# Mutations in a minibinder against a TnsA endonuclease domain protein

A loop tryptophan, on which two binder helices converge, marks this site on a TnsA endonuclease N-terminal domain-containing protein from Hyphomicrobiales. The design is a helical minibinder of 77 residues. All structures and outcomes here are computed, not measured.

Target sequence: MASGLVEDYLDQPPPVDFVDGDGRMATHTFDALLTLKDGTRAAVDVKPKSKVVKSGILEVQRLIQQQHGKSVADVYLVRTEDHIHPDDVADAKLLLRARRLLCEKADAIVAGLAASLHGWCRLRDLVAASGIGGDAFNAIVRLIGIGGLEVWDDARISYECFVRRARA

Starting binder: SSEIYDKFVEELKKRGLEKAALVILINAPRTKAKIDDALENANSPEDLRDLMRQHFRRLMSAKDAEKALDAFVEVLQ

The two are predicted to dock like this:
Amino acid sequence: MASGLVEDYLDQPPPVDFVDGDGRMATHTFDALLTLKDGTRAAVDVKPKSKVVKSGILEVQRLIQQQHGKSVADVYLVRTEDHIHPDDVADAKLLLRARRLLCEKADAIVAGLAASLHGWCRLRDLVAASGIGGDAFNAIVRLIGIGGLEVWDDARISYECFVRRARA
Amino acid sequence: SSEIYDKFVEELKKRGLEKAALVILINAPRTKAKIDDALENANSPEDLRDLMRQHFRRLMSAKDAEKALDAFVEVLQ
């Protein structure tokens, strides 16, 4: 829905000069500059929630907005894990690929292993236990996608992430 | 669990890891829940360390996450 409203997108726009809270010249590079179809320009920084406070990004945006007015952007946004995130796009691509490469035999093997899982198991170890290599990886991804497994701490899906049986 | 979390924050402060301690305090509900889950559901001490490493890596730099992990392991002993 929000993506259907975007007219233009600039990845890695040029740095913006500003005066920081100590009176010194600083620069900031936004992660993206969006132009919506209604003409609204948004300057976007992507930060994990845990880094928003310590990075000072909200104060940087406030100072830039104060000093540059609308010459840079009309609105200033911070996007976190609670928004559409690059990791979400990467996971979606993995899910779509796994669905195209459907293998019922691998799904049956992985479902059996998953049913006997206790606690958090590294995804790589589950693949190894299956004995079928990359077909098991895709089957595990499909099982995550239908809610049969959950990923530790909402980590990006990878061989190094931990999975467990989803709770009822 | 709450006691382990409190000891962990104190250990971070004792080691001079003030920024890491702040990050952990800001994320207290999530971190408390993850400590409890990892302690209950990790299948080995190595997995427990890796689960917590991955949690800390989502909150801070790789360097800071390793220091936080060392502090966490100390509290468990």
């Amino acid at each position: 829905m929000a993506s259907g409203l975007v007219e233009d997108y600039l990845d890695q726009p040029p740095p913006v000069d500003f005066v920081d809270g100590d009176g010194r010249m600083a620069t900031h590079t936004f992660d993206a500059l969006l132009t919506l179809k209604d003409g609204t320009r948004a300057a976007v920084d992507v930060k994990p929630k845990s880094k928003v406070v310590k990075s000072g990004i909200l104060e940087v945006q406030r100072l830039i907005q104060q000093q540059h007015g609308k010459s840079v952007a009309d609105v200033y946004l911070v996007r976190t894990e609670d928004h559409i995130h690059p990791d979400d796009v990467a996971d979606a691509k993995l899910l779509l690929r796994a669905r195209r490469l459907l293998c019922e035999k691998a799904d049956a093997i992985v479902a059996g292993l998953a049913a006997s899982l206790h606690g958090w198991c590294r995804l790589r170890d589950l693949v190894a236990a299956s004995g079928i290599g990359g077909d098991a990886f895709n089957a595990i991804v499909r099982l995550i996608g239908i809610g049969g497994l959950e990923v530790w701490d909402d980590a990006r899906i990878s061989y190094e992430c931990f999975v467990r049986r989803a709770r009822a | 669990s709450s006691e382990i979390y409190d000891k962990f924050v104190e250990e971070l402060k004792k080691r001079g890891l003030e920024k890491a301690a702040l990050v952990i305090l800001i994320n207290a509900p999530r971190t408390k829940a993850k400590i409890d889950d990892a302690l209950e559901n990790a299948n080995s001490p190595e997995d427990l360390r890796d689960l917590m490493r991955q949690h800390f890596r989502r909150l801070m730099s790789a360097k800071d996450a390793e220091k936080a992990l060392d502090a966490f392991v100390e509290v468990l002993q």

That tryptophan is the target's Trp152. The binder's second and third helices also cover target Trp120 and Phe162, and pair charges with target Arg122, Asp153 and Arg164. Each mutant is made from, and compared with, the incumbent, the best design so far.

## 1. H55R

Binder His55, in helix 3, lies against target Asp153 and hydrogen-bonds to it. Following H55R, the target is predicted to be bound about as well as by the incumbent, so histidine stays. Arginine forms a salt bridge with Asp153, as does binder Arg58 in the shifted pose, while binder Arg30 pairs with target Asp154. More charge pairing here apparently adds little.

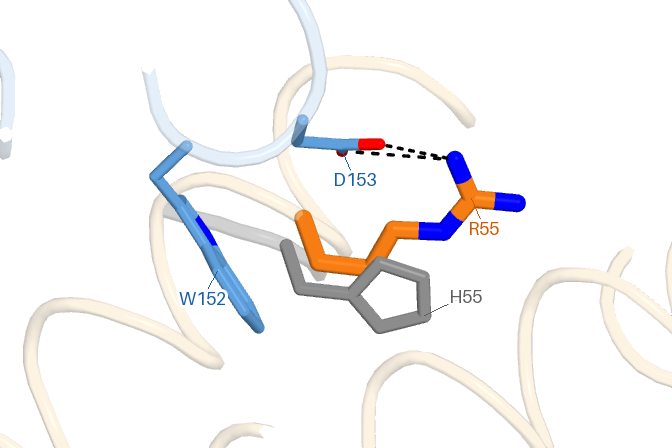
H55R, with the old side chain gray, the new one orange, and target Trp152 and Asp153 blue. The close-ups each come from a single predicted structure, whose polar contacts are dashed; the text counts only contacts that most of the models share.

## 2. M60S

Binder Met60 sits in a loop and has no lasting contact with the target. In the model, M60S renders the binder stickier, and the mutant becomes the incumbent. Serine makes no steady contact either, but the pose shifts and binder Arg30 gains a salt bridge to target Asp154. The benefit may be indirect.

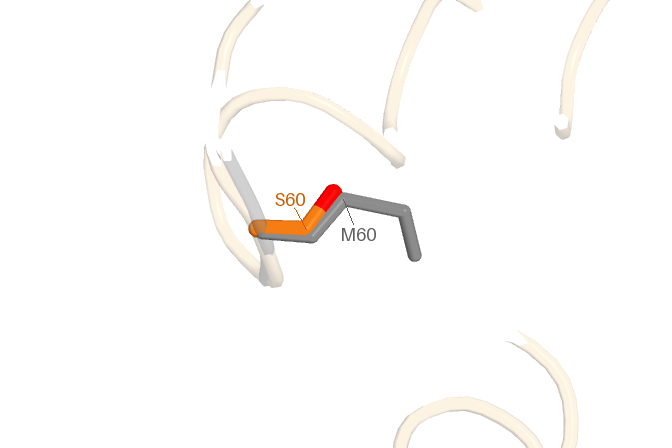
M60S, with the old binder laid onto the new pose and no target residue near enough to draw.

## 3. I26V

Binder Ile26, in helix 2, does not consistently touch the target. Carrying I26V, the binder is expected to attach with about equal firmness, and the incumbent stands. The pose moves, but the smaller hydrophobic side chain likewise finds no partner.

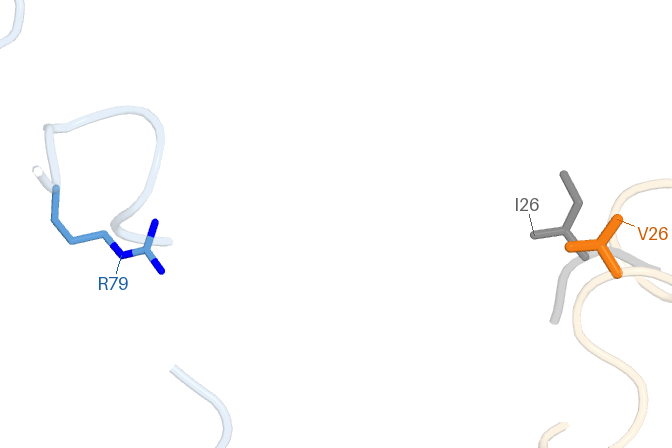
I26V with target Arg79.

## 4. N41F and L69V

Binder Asn41, in helix 2, shares a backbone hydrogen bond with target Trp120; binder Leu69, in helix 4, makes no steady contact. For N41F with L69V, the computed verdict is favorable, and both are carried forward.

Phe41 keeps the backbone bond and rests on target Gly119 and Arg164, while Val69 remains unengaged. As the pose adjusts, binder Arg58 meets target Asp153 in a salt bridge. The ring's added contact is a plausible cause, but neither mutation is tested alone.

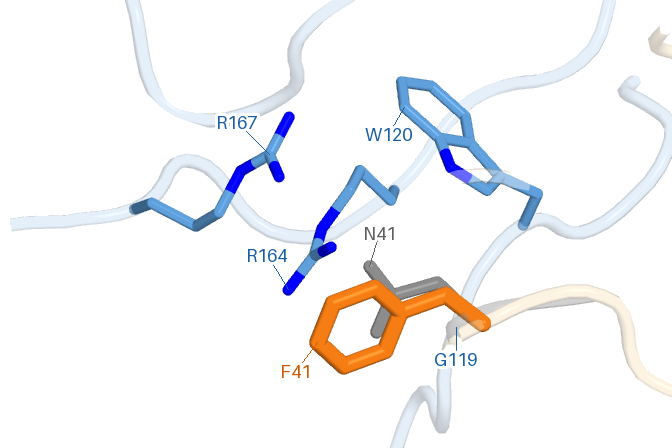
N41F with target Gly119, Trp120, Arg164 and Arg167, the old binder laid onto the new pose.

## 5. R58V

Binder Arg58, in helix 3, lies against target Asp153, pairs with its charge, and hydrogen-bonds to the backbone there and at Asp154. R58V is predicted to be a large setback and is dropped. Valine instead touches target His83 in an altered pose. A short, nonpolar side chain cannot donate hydrogen bonds to the acidic loop, which probably explains the loss.

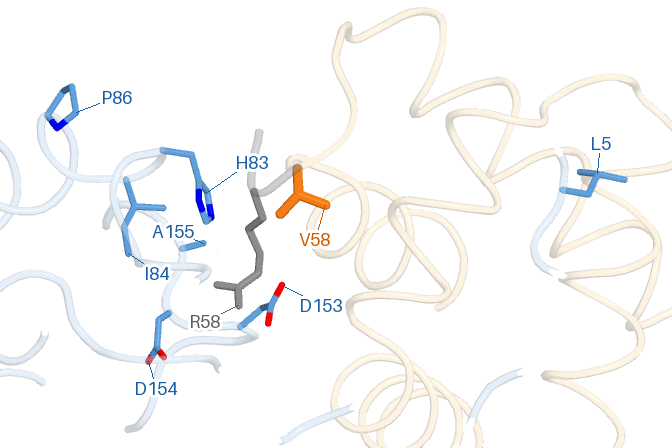
R58V with target Leu5, His83, Ile84, Pro86, Asp153, Asp154 and Ala155.

## 6. I26Y and L51V

Binder Ile26 now grazes target Val6. Binder Leu51, in helix 3, nestles among target Trp120, Trp152 and Phe162, with a backbone hydrogen bond to Trp152. Following I26Y and L51V, predicted binding is far worse, and neither is kept. The mutant cannot be placed reliably on the target. Valine may be too short to fill the aromatic cluster, although the bulky tyrosine could also be responsible.

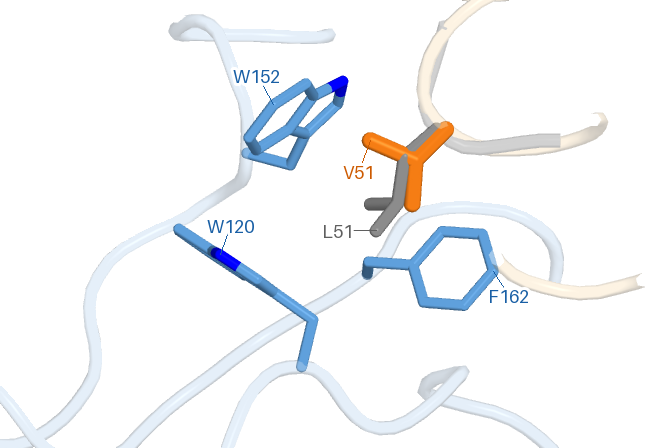
L51V with target Trp120, Trp152 and Phe162, the mutant laid onto the earlier pose.

## 7. D50M

Binder Asp50, in helix 3, forms a salt bridge with target Arg122 and leans on Phe162. D50M renders the modelled binder far less sticky, so aspartate stays. Methionine retains the Phe162 contact but loses the bridge. Binder Asp37 also parts from target Arg167, and binder Phe41 from target Arg164. Hydrophobic contact seems a poor substitute for negative charge beside Arg122.

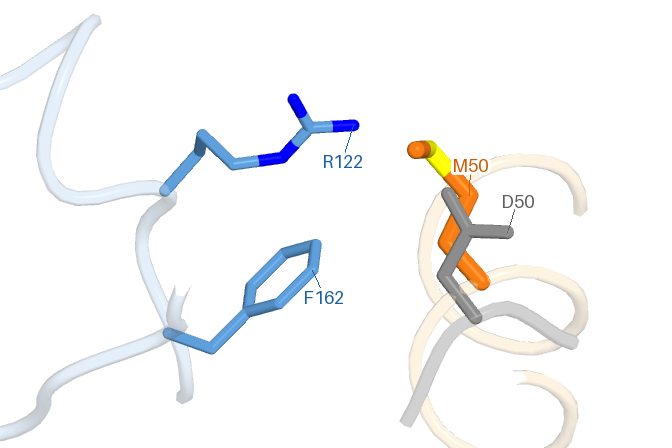
D50M with target Arg122 and Phe162.

## 8. K34V and L51I

Binder Lys34, in helix 2, stretches along target Trp152 and Asp153, while binder Leu51 occupies the aromatic cluster. Carrying K34V and L51I, the binder is expected to attach far less firmly, and both are discarded. No dependable pose emerges. Both replacements branch close to the backbone, which may spoil the fit or weaken the helices; their separate effects are unknown.

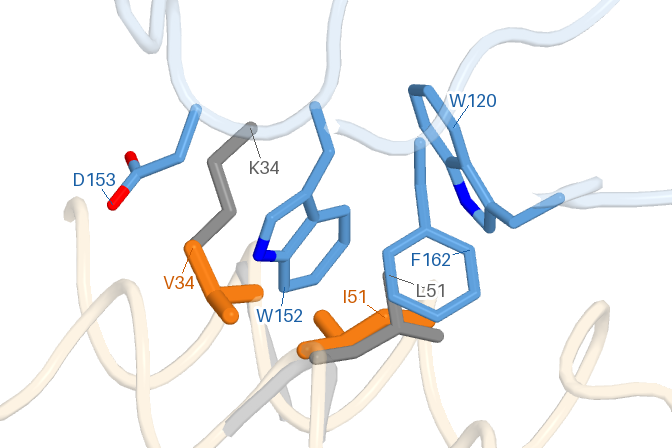
L51I and K34V with target Trp120, Trp152, Asp153 and Phe162, the mutant laid onto the earlier pose.

## 9. N43K

Binder Asn43, in the loop between helices 2 and 3, hydrogen-bonds to the backbone of target His118 and Trp120. For N43K, the predicted verdict is strongly unfavorable, and asparagine stays. Lysine only brushes those residues and Cys121, and the shifted pose separates binder Phe41 from target Arg164. A compact amide can both donate and accept hydrogen bonds, and probably matches this backbone in a way lysine cannot.

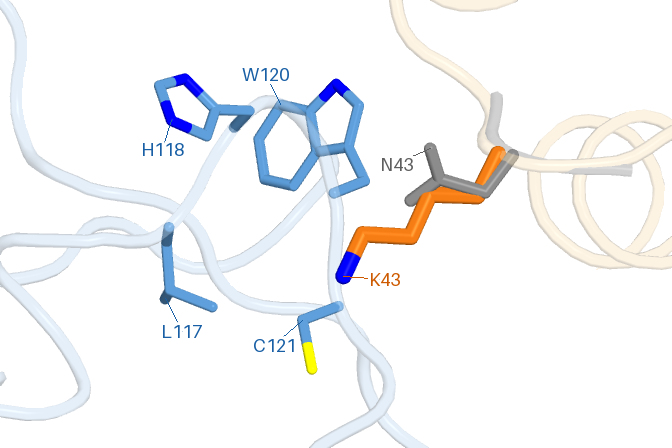
N43K with target Leu117, His118, Trp120 and Cys121, the old binder laid onto the new pose.

## 10. I26N

Binder Ile26 has only its glancing contact with target Val6. I26N is a predicted improvement and joins the incumbent. Asparagine has no steady partner, the pose shifts, and binder Arg58 loses its salt bridge to target Asp153. The contacts do not explain the gain, though a polar residue may simply suit this peripheral position.

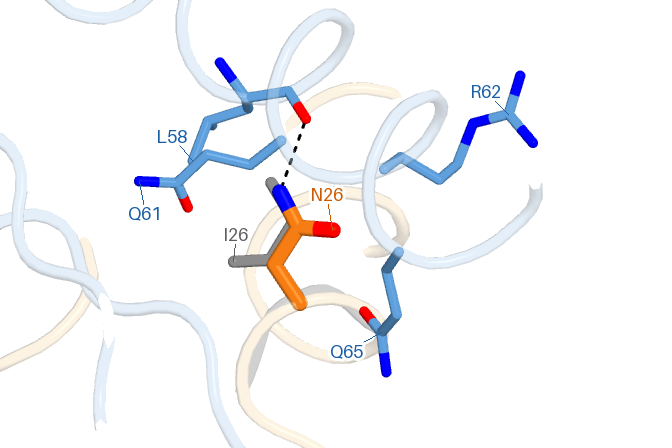
I26N with target Leu58, Gln61, Arg62 and Gln65, the old binder laid onto the new pose.

## 11. F41Y

Binder Phe41 now rests on target Gly119 and keeps its backbone bond to Trp120. Following F41Y, the target is expected to be bound about equally well, so phenylalanine stays. Tyrosine preserves these contacts and reaches target Arg164, while binder Arg58 pairs again with target Asp153. The added hydroxyl appears tolerated but unnecessary.

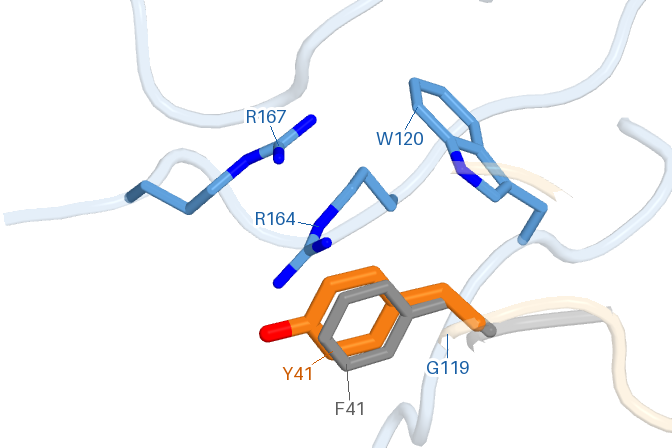
F41Y with target Gly119, Trp120, Arg164 and Arg167.

## 12. K34M

Binder Lys34 lies along target Trp152 and Asp153. In the model, K34M renders the binder less sticky, and it is not kept. Methionine touches the same residues, but binder Asp37 loses its hydrogen bond to target Trp120, even as binder Arg58 regains its bridge to Asp153. Lysine's positive charge near the acidic loop may matter as well as its length.

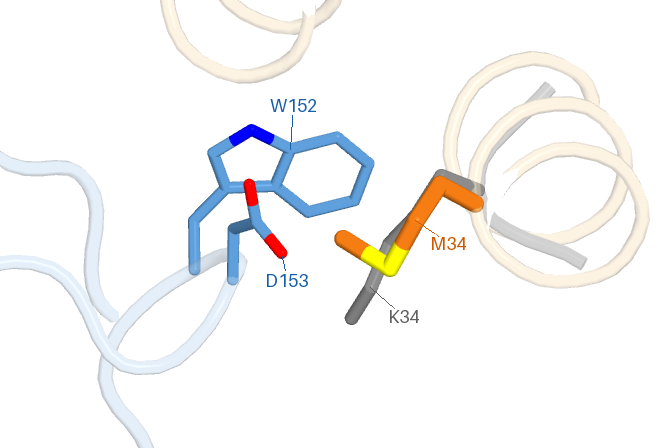
K34M with target Trp152 and Asp153.

## 13. K34S and D37N

Binder Lys34 contacts target Trp152 and Asp153. A helical turn away, binder Asp37 touches target Trp120 and Trp152, hydrogen-bonds to the former, and forms salt bridges with Arg164 and Arg167. Carrying K34S and D37N, the binder is predicted to attach far less firmly, and the incumbent stands. The mutant's placement is uncertain. Serine lacks lysine's reach and asparagine lacks aspartate's charge, so either or both could be the cause.

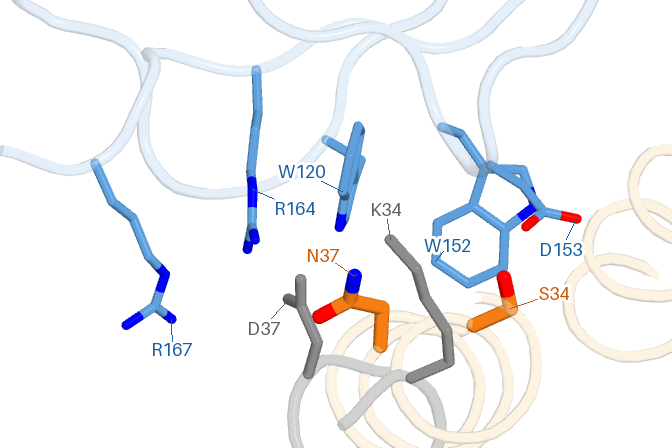
D37N and K34S with target Trp120, Trp152, Asp153, Arg164 and Arg167.

## 14. K34F and H55F

Binder Lys34 and His55 both meet target Asp153, the histidine through a hydrogen bond. For K34F with H55F, the computed verdict is strongly unfavorable, and neither is retained. No trustworthy arrangement is found. Bulky nonpolar rings could crowd Asp153 and deprive it of polar partners, but each mutation's share is unresolved.

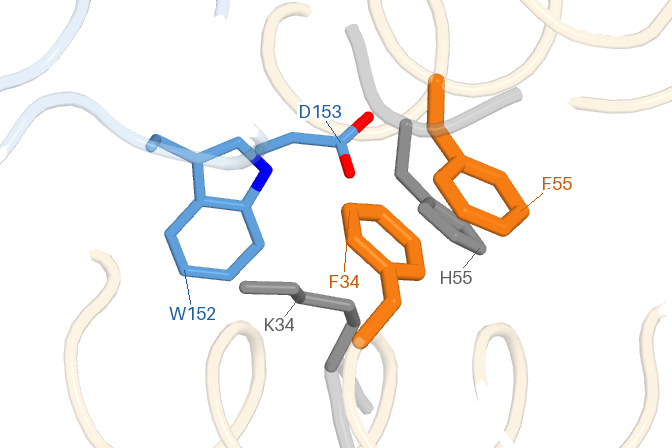
K34F and H55F with target Trp152 and Asp153.

## 15. N26I and D47M

Binder Asn26 has no steady contact, whereas binder Asp47, in helix 3, pairs with target Arg122 and touches Phe162. N26I with D47M is predicted to be a large setback, and both are dropped. Ile26 remains unengaged; Met47 lies on target Trp120 and Phe162 without the salt bridge. The lost charge probably contributes, but N26I also reverses an earlier gain.

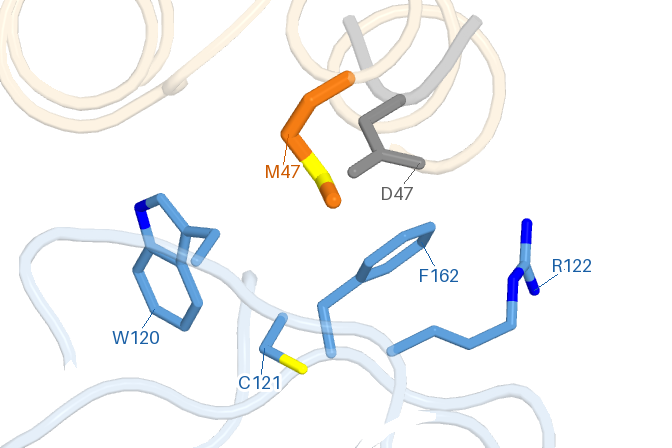
D47M with target Trp120, Cys121, Arg122 and Phe162.

## 16. F41D and D50E

Binder Phe41 contacts target Gly119 and the Trp120 backbone; binder Asp50 pairs with target Arg122 and touches Phe162. Following F41D and D50E, predicted binding roughly matches that of the incumbent, which stays.

Asp41 keeps the old contacts and forms salt bridges with target Arg164 and Arg167, while binder Asp37 loses its bridge to Arg167. Glu50 retains only the Phe162 contact, and binder Arg58 pairs again with target Asp153. Gains and losses may cancel, or both mutations may be individually mild.

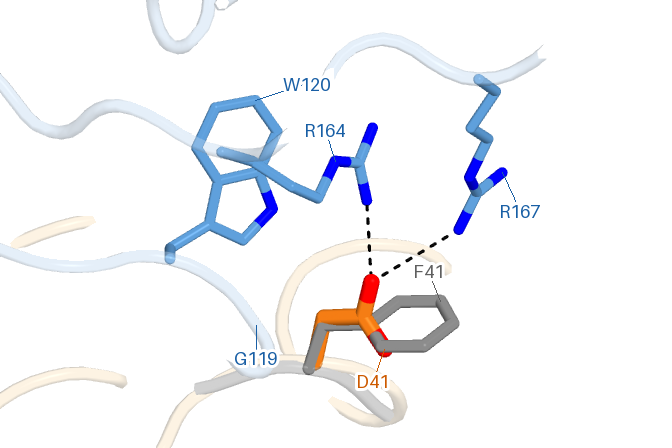
F41D with target Gly119, Trp120, Arg164 and Arg167.

## 17. N26R

Binder Asn26 has no regular partner on the target. N26R leaves the modelled binder about as sticky as before, so asparagine stays. Arginine also finds no partner, although binder Arg58 recovers its bridge to target Asp153. The result fits a position that accepts different polar side chains.

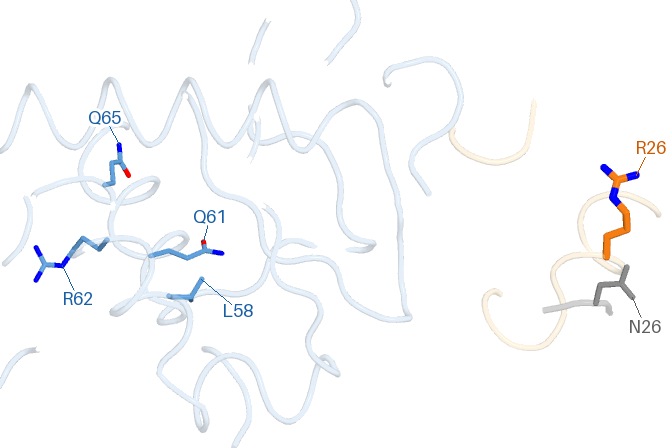
N26R with target Leu58, Gln61, Arg62 and Gln65.

## The best design

The last incumbent, mutant 10, carries I26N, N41F, M60S and L69V. It is predicted to bind far better than the starting design, with a confidently modelled interface.

Final binder: SSEIYDKFVEELKKRGLEKAALVILNNAPRTKAKIDDALEFANSPEDLRDLMRQHFRRLSSAKDAEKAVDAFVEVLQ

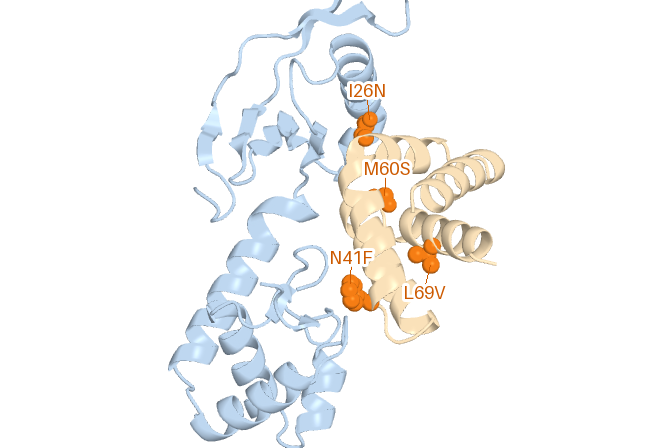
The whole final complex, with the target pale blue, the binder pale orange, and side chains that differ from the start as orange spheres.

## What this target wants from a binder

The predictions favor a hydrophobic center surrounded by matched polar groups. Binder Leu51 sits among target Trp120, Trp152 and Phe162. Binder Asp47 and Asp50 face target Arg122, and binder Asp37 faces target Arg164 and Arg167. Binder Asn43 offers a small amide to the target backbone. At the target's Asp153 loop, the binder does well with Lys34, Arg58 and either histidine or arginine at 55. Arg58's backbone hydrogen bonds seem to matter more than its salt bridge to Asp153, which comes and goes without tracking the outcome.

Single mutations support binder Lys34, Asn43, Asp50 and Arg58. The evidence for Asp37, Asp47 and Leu51 comes only from double mutants, and the binder's contacts through Arg30, Ala38 and Gln54 are untested.

At the binder's margins, the predictions favor a polar residue at 26 and serine over methionine at 60, although neither steadily touches the target. Position 41 accepts phenylalanine or tyrosine, and aspartate at least alongside D50E. The predictions argue against trading the interface charges for nonpolar side chains or placing lysine at 43, and, less certainly, against beta-branched residues at 34 and 51.